A histidine, flanked by hydrophobic side chains in the C-terminal helical region, lay near the middle of the binding site on the target, an archaeal ArnR1-like winged helix-turn-helix domain-containing protein. Variants of a 64-residue, two-helix minibinder were ranked against this site, each made from and compared with the best so far, termed the parent sequence. Nothing was measured in the laboratory: all structures were predicted, and each effect was judged by a computed score for the interface.

Target sequence: MNRKRSCDVIISQILEVCVGGANKTKIVYQSNLNFTTVNPYLDLLSNRGLIEASEGRHVVYKTTARGLELMNSFKHHQSEISKLCDILENAFA

Starting binder sequence: MSPRRRRRRALKRALLRAVAELRGSFGRLVDKTAAEGLPHMARGFARVYDQLSALYRAAERVRV

Folding the sequences together gives this model.
Amino acid sequence: MNRKRSCDVIISQILEVCVGGANKTKIVYQSNLNFTTVNPYLDLLSNRGLIEASEGRHVVYKTTARGLELMNSFKHHQSEISKLCDILENAFA
Amino acid sequence: MSPRRRRRRALKRALLRAVAELRGSFGRLVDKTAAEGLPHMARGFARVYDQLSALYRAAERVRV
Repeated sequence: MNRKRSCDVIISQILEVCVGGANKTKIVYQSNLNFTTVNPYLDLLSNRGLIEASEGRHVVYKTTARGLELMNSFKHHQSEISKLCDILENAFA
Repeated sequence: MSPRRRRRRALKRALLRAVAELRGSFGRLVDKTAAEGLPHMARGFARVYDQLSALYRAAERVRV
């Protein structure tokens, strides 16, 4: 079954990869994306101050404090989904 | 009250609480994504928030 990741999952994955700094190739590889989809996300996140691009020989993207806060909000949300899944699994045990 | 009925009532309460908590989580994401300038995401979360409200009402009507 083919399923697309929701935008909050993709964004949280990019933010996580960029915590220690990452170039675009690492982001594409580690977030399981491609160049068709990654550039709009990087532009959006940079434009909102959720990641920063550093200048140099190679561009490095690094997650900002605001980006970390958003990432943590998304991860907490996923834990609430897991709680419901656990209850349903126990109901069928 | 029988042990089986007690278990079903406990399960129903646990499910209702989990649905309410999940609805609240989507509500907080609406606020957070709107604050970060991500209105398309905020609207998507708001739609699920509304769907969970309907789910909660339907689940309340289930007899145990």

In the starting model, binder helix 1 ran along the target from A91 to R66, passing the histidine, H77. The binder's connecting loop met target L44 and R48, and the beginning of helix 2 lay against target C7, D8, I11 and F74.

T33I, late in helix 1, was inferior to the parent sequence by the score. The threonine had rested against target F74, whereas the isoleucine design could not be placed on the target with confidence. No contacts were therefore available to explain the result, and threonine was retained.

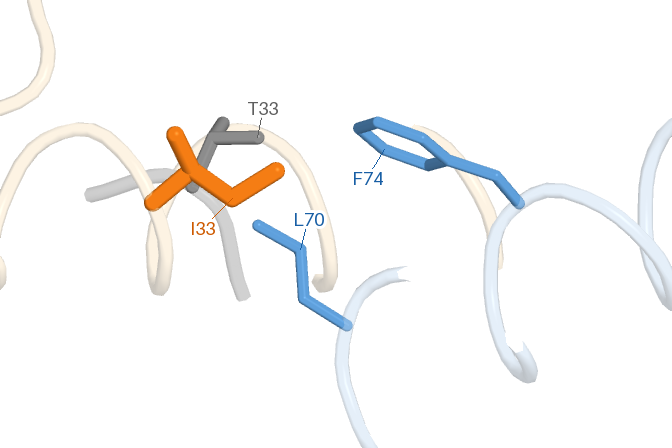
T33I beside target L70 and F74, with the old side chain in gray, the new one in orange and target residues in blue. Throughout, dashed lines are the polar contacts of just the one model drawn; the text follows the consensus of the predictions, so the two can differ.

M41V, early in helix 2, also gave an inferior score. The methionine had spanned target C7, D8, I11 and F74, joining regions far apart in sequence. A short, branched valine may lack the reach to do so, although its complex was too uncertain to confirm this.

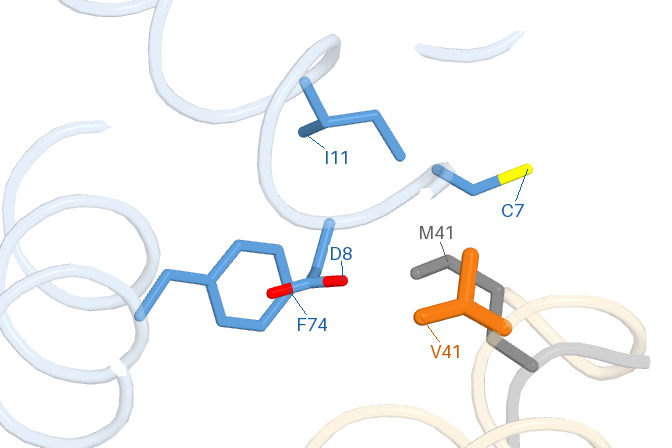
M41V with target C7, D8, I11 and F74.

V48S, in helix 2, was superior by the score and was carried forward. The valine had made no consistent target contact, while the serine formed a hydrogen bond with target Q78. The binder also shifted: its L11 moved from target A91 to F92, its K12 reached F92, and its L15 gained target L84. Binder E21 no longer sat near the like-charged target E80, and binder L29 left target F74. Both the new bond and the repositioning may have contributed.

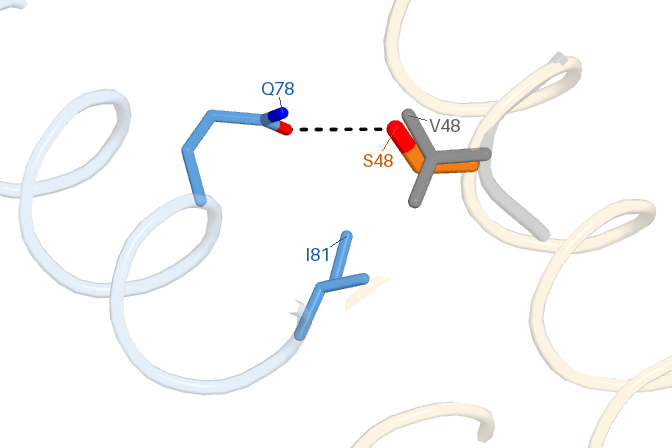
V48S near target Q78 and I81, with the old binder overlaid on the new pose.

S48F was inferior to this new parent sequence. Phenylalanine exchanged the hydrogen bond to target Q78 for packing against F74, Q78 and I81, and binder A18 lost contact with target L84. Touching more of the target did not compensate, suggesting that a small polar group suited this position better than a bulky ring.

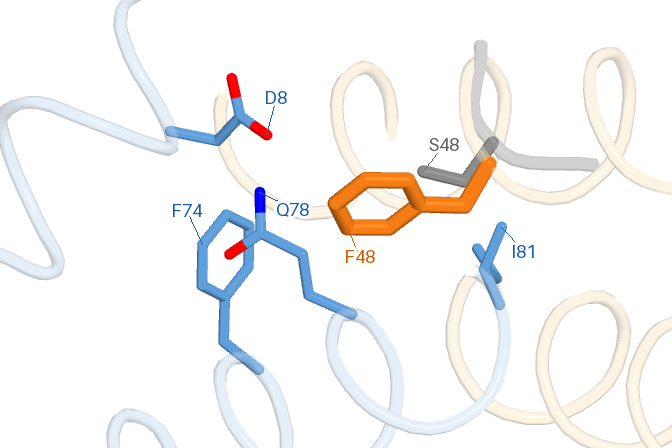
S48F among target D8, F74, Q78 and I81.

L29E, in helix 1, scored as superior and joined V48S in the parent sequence. The leucine had lain against target H77. Glutamate preserved that contact and added a hydrogen bond to target S73, while binder M41 gained target F74. The glutamate's methylene groups probably supplied the packing, leaving its carboxylate to pair with the serine as leucine could not.

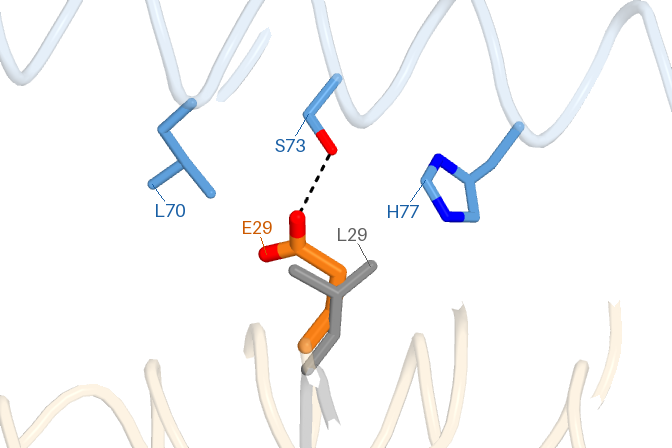
L29E alongside target L70, S73 and H77.

The L11I design, edited early in helix 1, was inferior by the score. Both isomers touched target F92, and no other contact changed, so the contacts did not explain the difference.

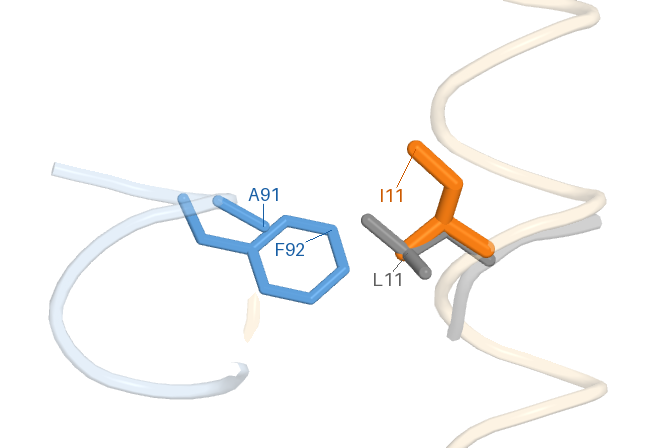
L11I next to target A91 and F92.

F26Q, in helix 1, was far inferior by the score. The phenylalanine had covered target H77 and I81, of which glutamine kept only H77. Binder S25 lost its hydrogen bond to H77, and binder A18 and L22 parted from target L84. New contacts from binder E29 and F45 to target S73, and a salt bridge from E29 to target R66, did not offset these losses. A long polar side chain may have fitted poorly beside the nonpolar I81.

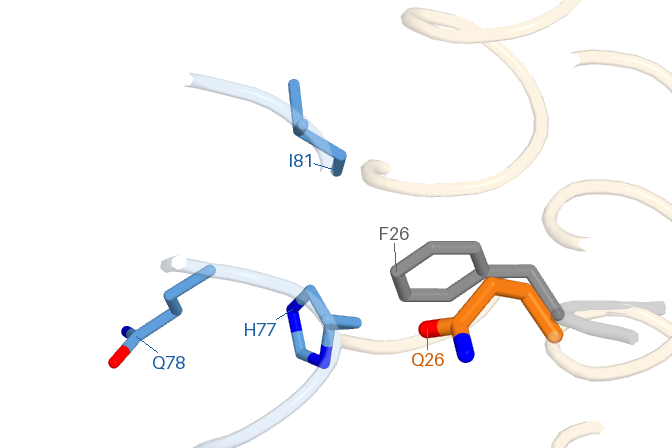
F26Q facing target H77, Q78 and I81.

L22T, in the middle of helix 1, left the score essentially unchanged and was not adopted. The leucine had contacted target E80, I81 and L84, whereas the shorter threonine reached only L84, which binder A18 no longer touched. The leucine's wider coverage thus appeared dispensable in this background.

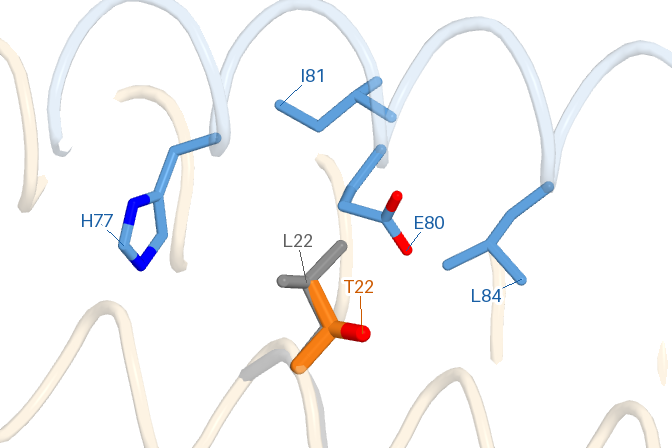
L22T with target H77, E80, I81 and L84.

S48F, repeated in the parent sequence that now carried L29E, was far inferior. Here the serine had only grazed target Q78 and I81, and the ring settled against target F74 and H77. Binder E29 gained a salt bridge to target R66, and binder F45 and Q51 reached target S73 and I81, respectively. However, binder A18 left target L84, binder L22 left I81, and binder S25 lost its hydrogen bond to H77. Bulk at position 48 seemed to disturb the seating of helix 1.

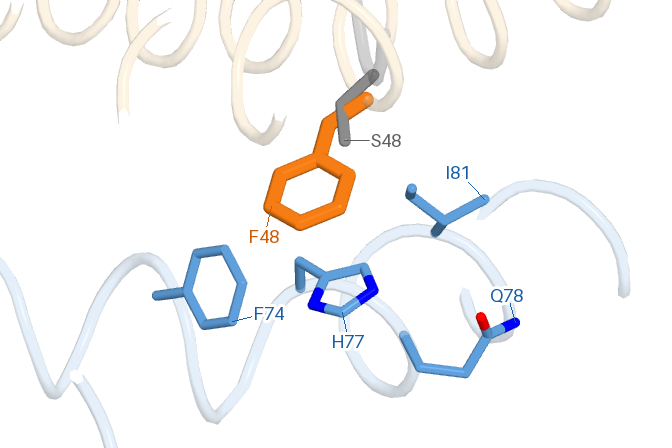
S48F amid target F74, H77, Q78 and I81.

A59E, late in helix 2, produced a far inferior score. The alanine had brushed target L88, and glutamate made only marginal contact with L88 and F92. The losses appeared on helix 1, where binder L11 and K12 left target F92 and binder L15 left target L84. A charge beside this hydrophobic patch, where it would be costly to strip of water, plausibly loosened that end of the interface.

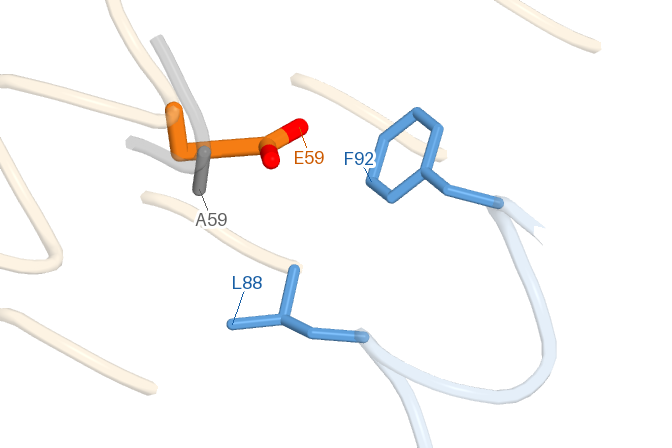
A59E near target L88 and F92.

S25E, in helix 1, was inferior by the score. The serine had hydrogen-bonded to target H77, but glutamate found no lasting partner, and binder A18 lost target L84. The longer side chain probably overshot a histidine that a short hydroxyl-bearing one could meet.

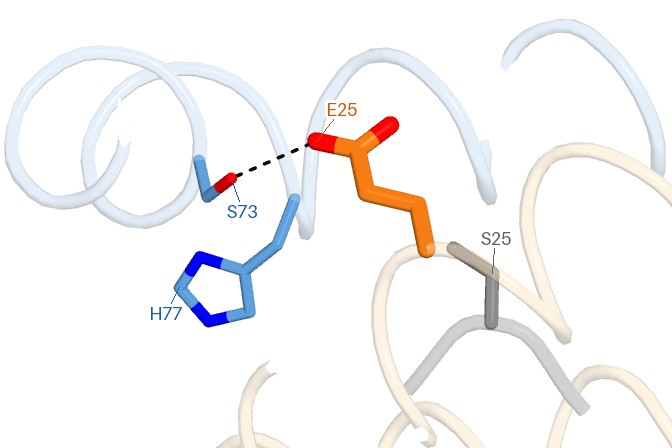
S25E beside target S73 and H77.

F26A was far superior by the score and entered the parent sequence alongside V48S+L29E. The ring's packing against target H77 and I81 gave way to a hydrogen bond between the binder backbone and H77. Binder L22 gained target H77 and binder F45 gained target S73, although binder A18 and L22 lost target L84. Since glutamine had fared so poorly here, removing the ring was evidently not sufficient. The likelier advantage was alanine's small size, which could let the histidine approach the backbone of helix 1.

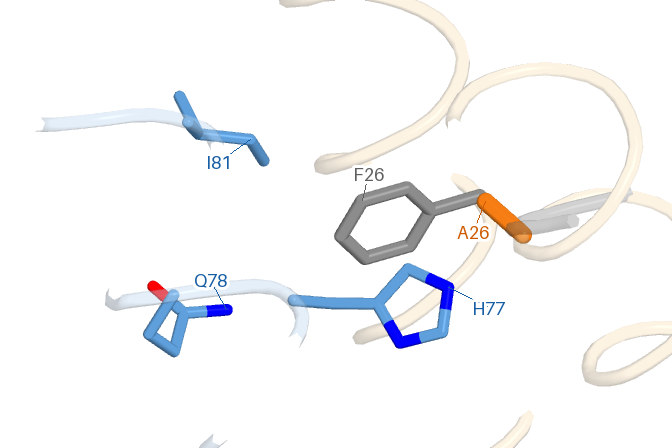
F26A facing target H77, Q78 and I81.

F45E, in helix 2, was far inferior to the updated parent sequence. The phenylalanine had nestled among target L70, S73, F74 and H77, while glutamate offered only a hydrogen bond to H77. Binder E29 came to rest on H77 but lost its bond to target S73. The backbone hydrogen bonds linking binder A26 to H77 and binder E36 to target R48 also disappeared. The ring apparently covered a largely nonpolar surface and supported the polar contacts around it.

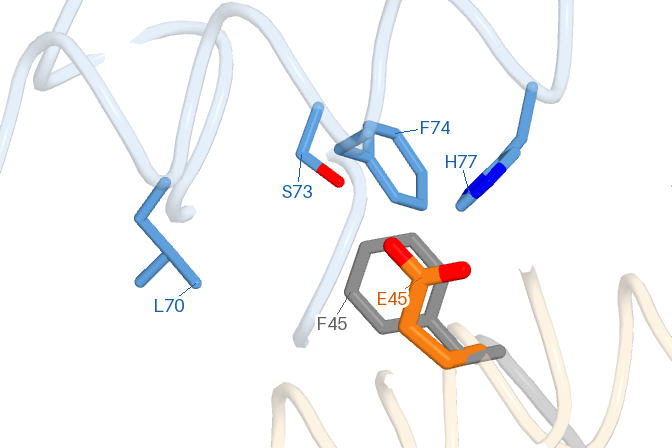
F45E among target L70, S73, F74 and H77.

V19L, in helix 1, was comparable to the parent sequence by the score and was not kept. Either side chain rested on target L84. Binder A18 gained that residue while binder L55 lost target L84 and L88, so the larger leucine seemed merely to redistribute hydrophobic packing.

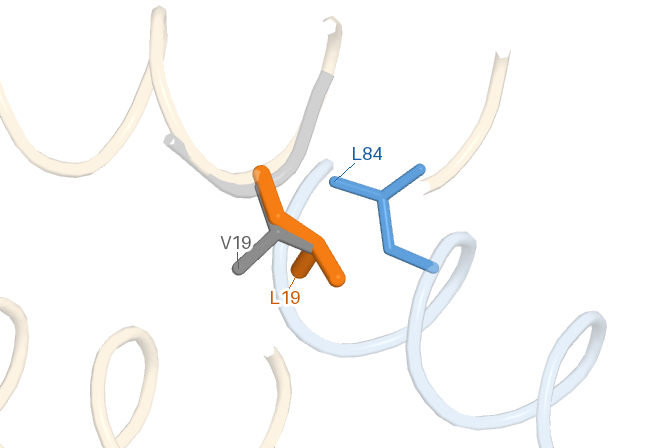
V19L against target L84.

G37Y, in the connecting loop, made no appreciable difference to the score, and glycine stayed. Tyrosine preserved the backbone hydrogen bond to target R48 and also packed against that arginine. Binder H40 gained target I11, but binder E36 lost its backbone bond to R48, which may have cancelled the gains.

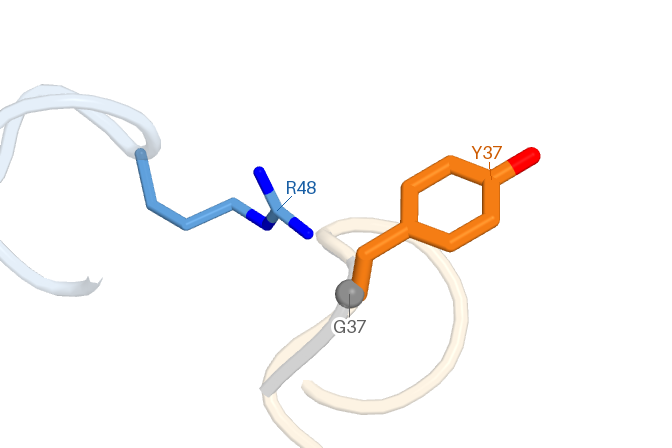
G37Y beside target R48.

R47V, in helix 2, scored on a par with the parent sequence and was not carried forward. The arginine had formed a hydrogen bond with target S6 and a salt bridge with target D8, and valine replaced neither. These interactions probably added little, as is common when polar groups can pair with water instead.

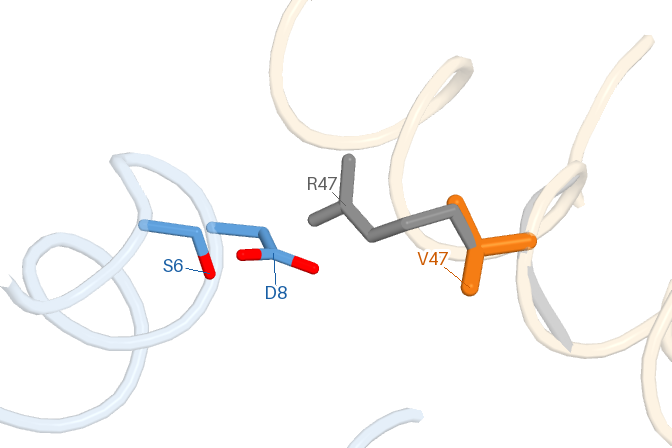
R47V near target S6 and D8.

K32R, late in helix 1, was about equivalent by the score, and lysine was retained. Both residues formed a salt bridge with target E69 while lying against the like-charged target R66. Conserving the positive charge presumably conserved this balance of attraction and repulsion.

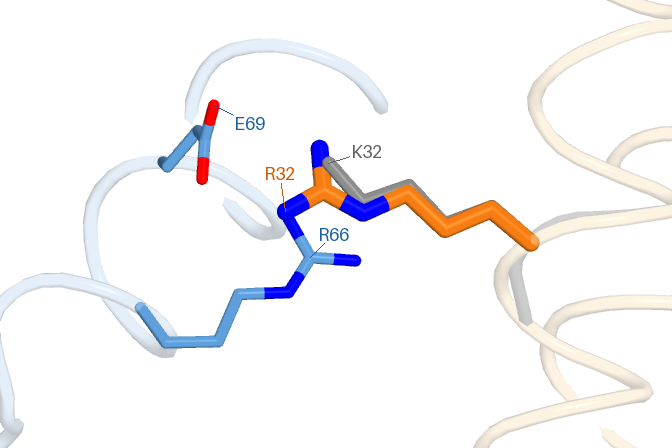
K32R with target R66 and E69.

F45Q was inferior by the score. The phenylalanine's packing against target L70, S73, F74 and H77 was lost, and glutamine made no consistent contact in its place. Binder A26 and E29 also lost their hydrogen bonds to target H77 and S73, respectively. Because a neutral polar residue scored below the parent sequence, as glutamate had, loss of the ring was the likely shared cause, with glutamate's charge perhaps adding a further penalty.

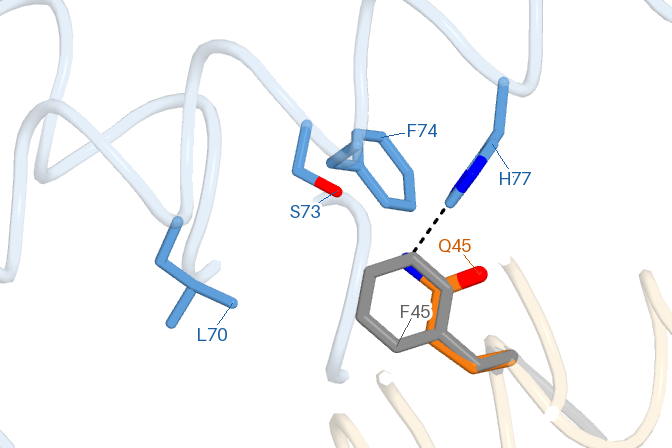
F45Q among target L70, S73, F74 and H77.

G37E left the score about level and was not adopted. Glutamate kept the glycine's backbone hydrogen bond to target R48 and added packing and a salt bridge with it, while binder E36 lost its own backbone bond to that arginine. As with tyrosine, the loop appeared to trade one interaction for another.

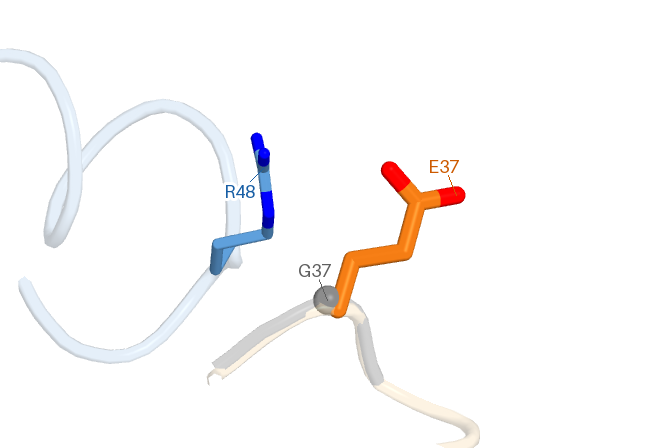
G37E beside target R48.

The best design overall carried F26A+L29E+V48S. It was far superior to the starting sequence by the score, and its interface was predicted with confidence.

Final binder sequence: MSPRRRRRRALKRALLRAVAELRGSAGREVDKTAAEGLPHMARGFARSYDQLSALYRAAERVRV

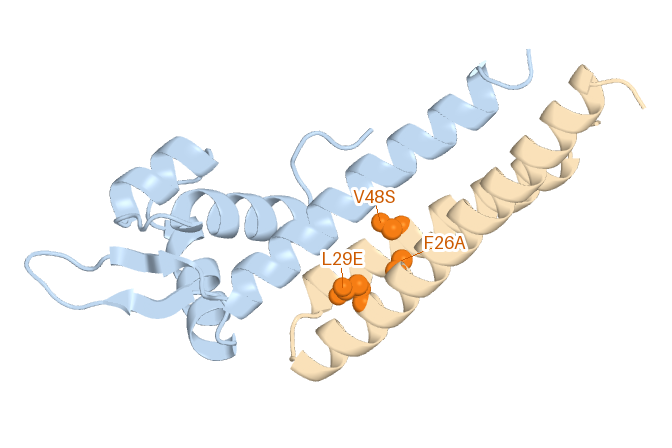
The whole final complex, with the target in pale blue, the binder in pale orange and the side chains changed by F26A+L29E+V48S as orange spheres.

Taken together, the predictions favored a binder that fitted closely around target H77, with a small alanine at position 26, a hydrogen-bonding serine at 25, and a glutamate at 29 reaching target S73. On helix 2, they favored an aromatic ring at 45 over target L70 and F74, a long methionine at 41 spanning target I11 and F74, and a small polar serine at 48 near target Q78. Binder L11, L15 and L55 covered the hydrophobic stretch from target L84 to F92, while positions 19, 22, 32, 37 and 47 tolerated the edits tried without improving. The predictions disfavored large side chains at 26 and 48, polar ones at 45, glutamate at 25 or 59, and the branched replacements L11I, T33I and M41V.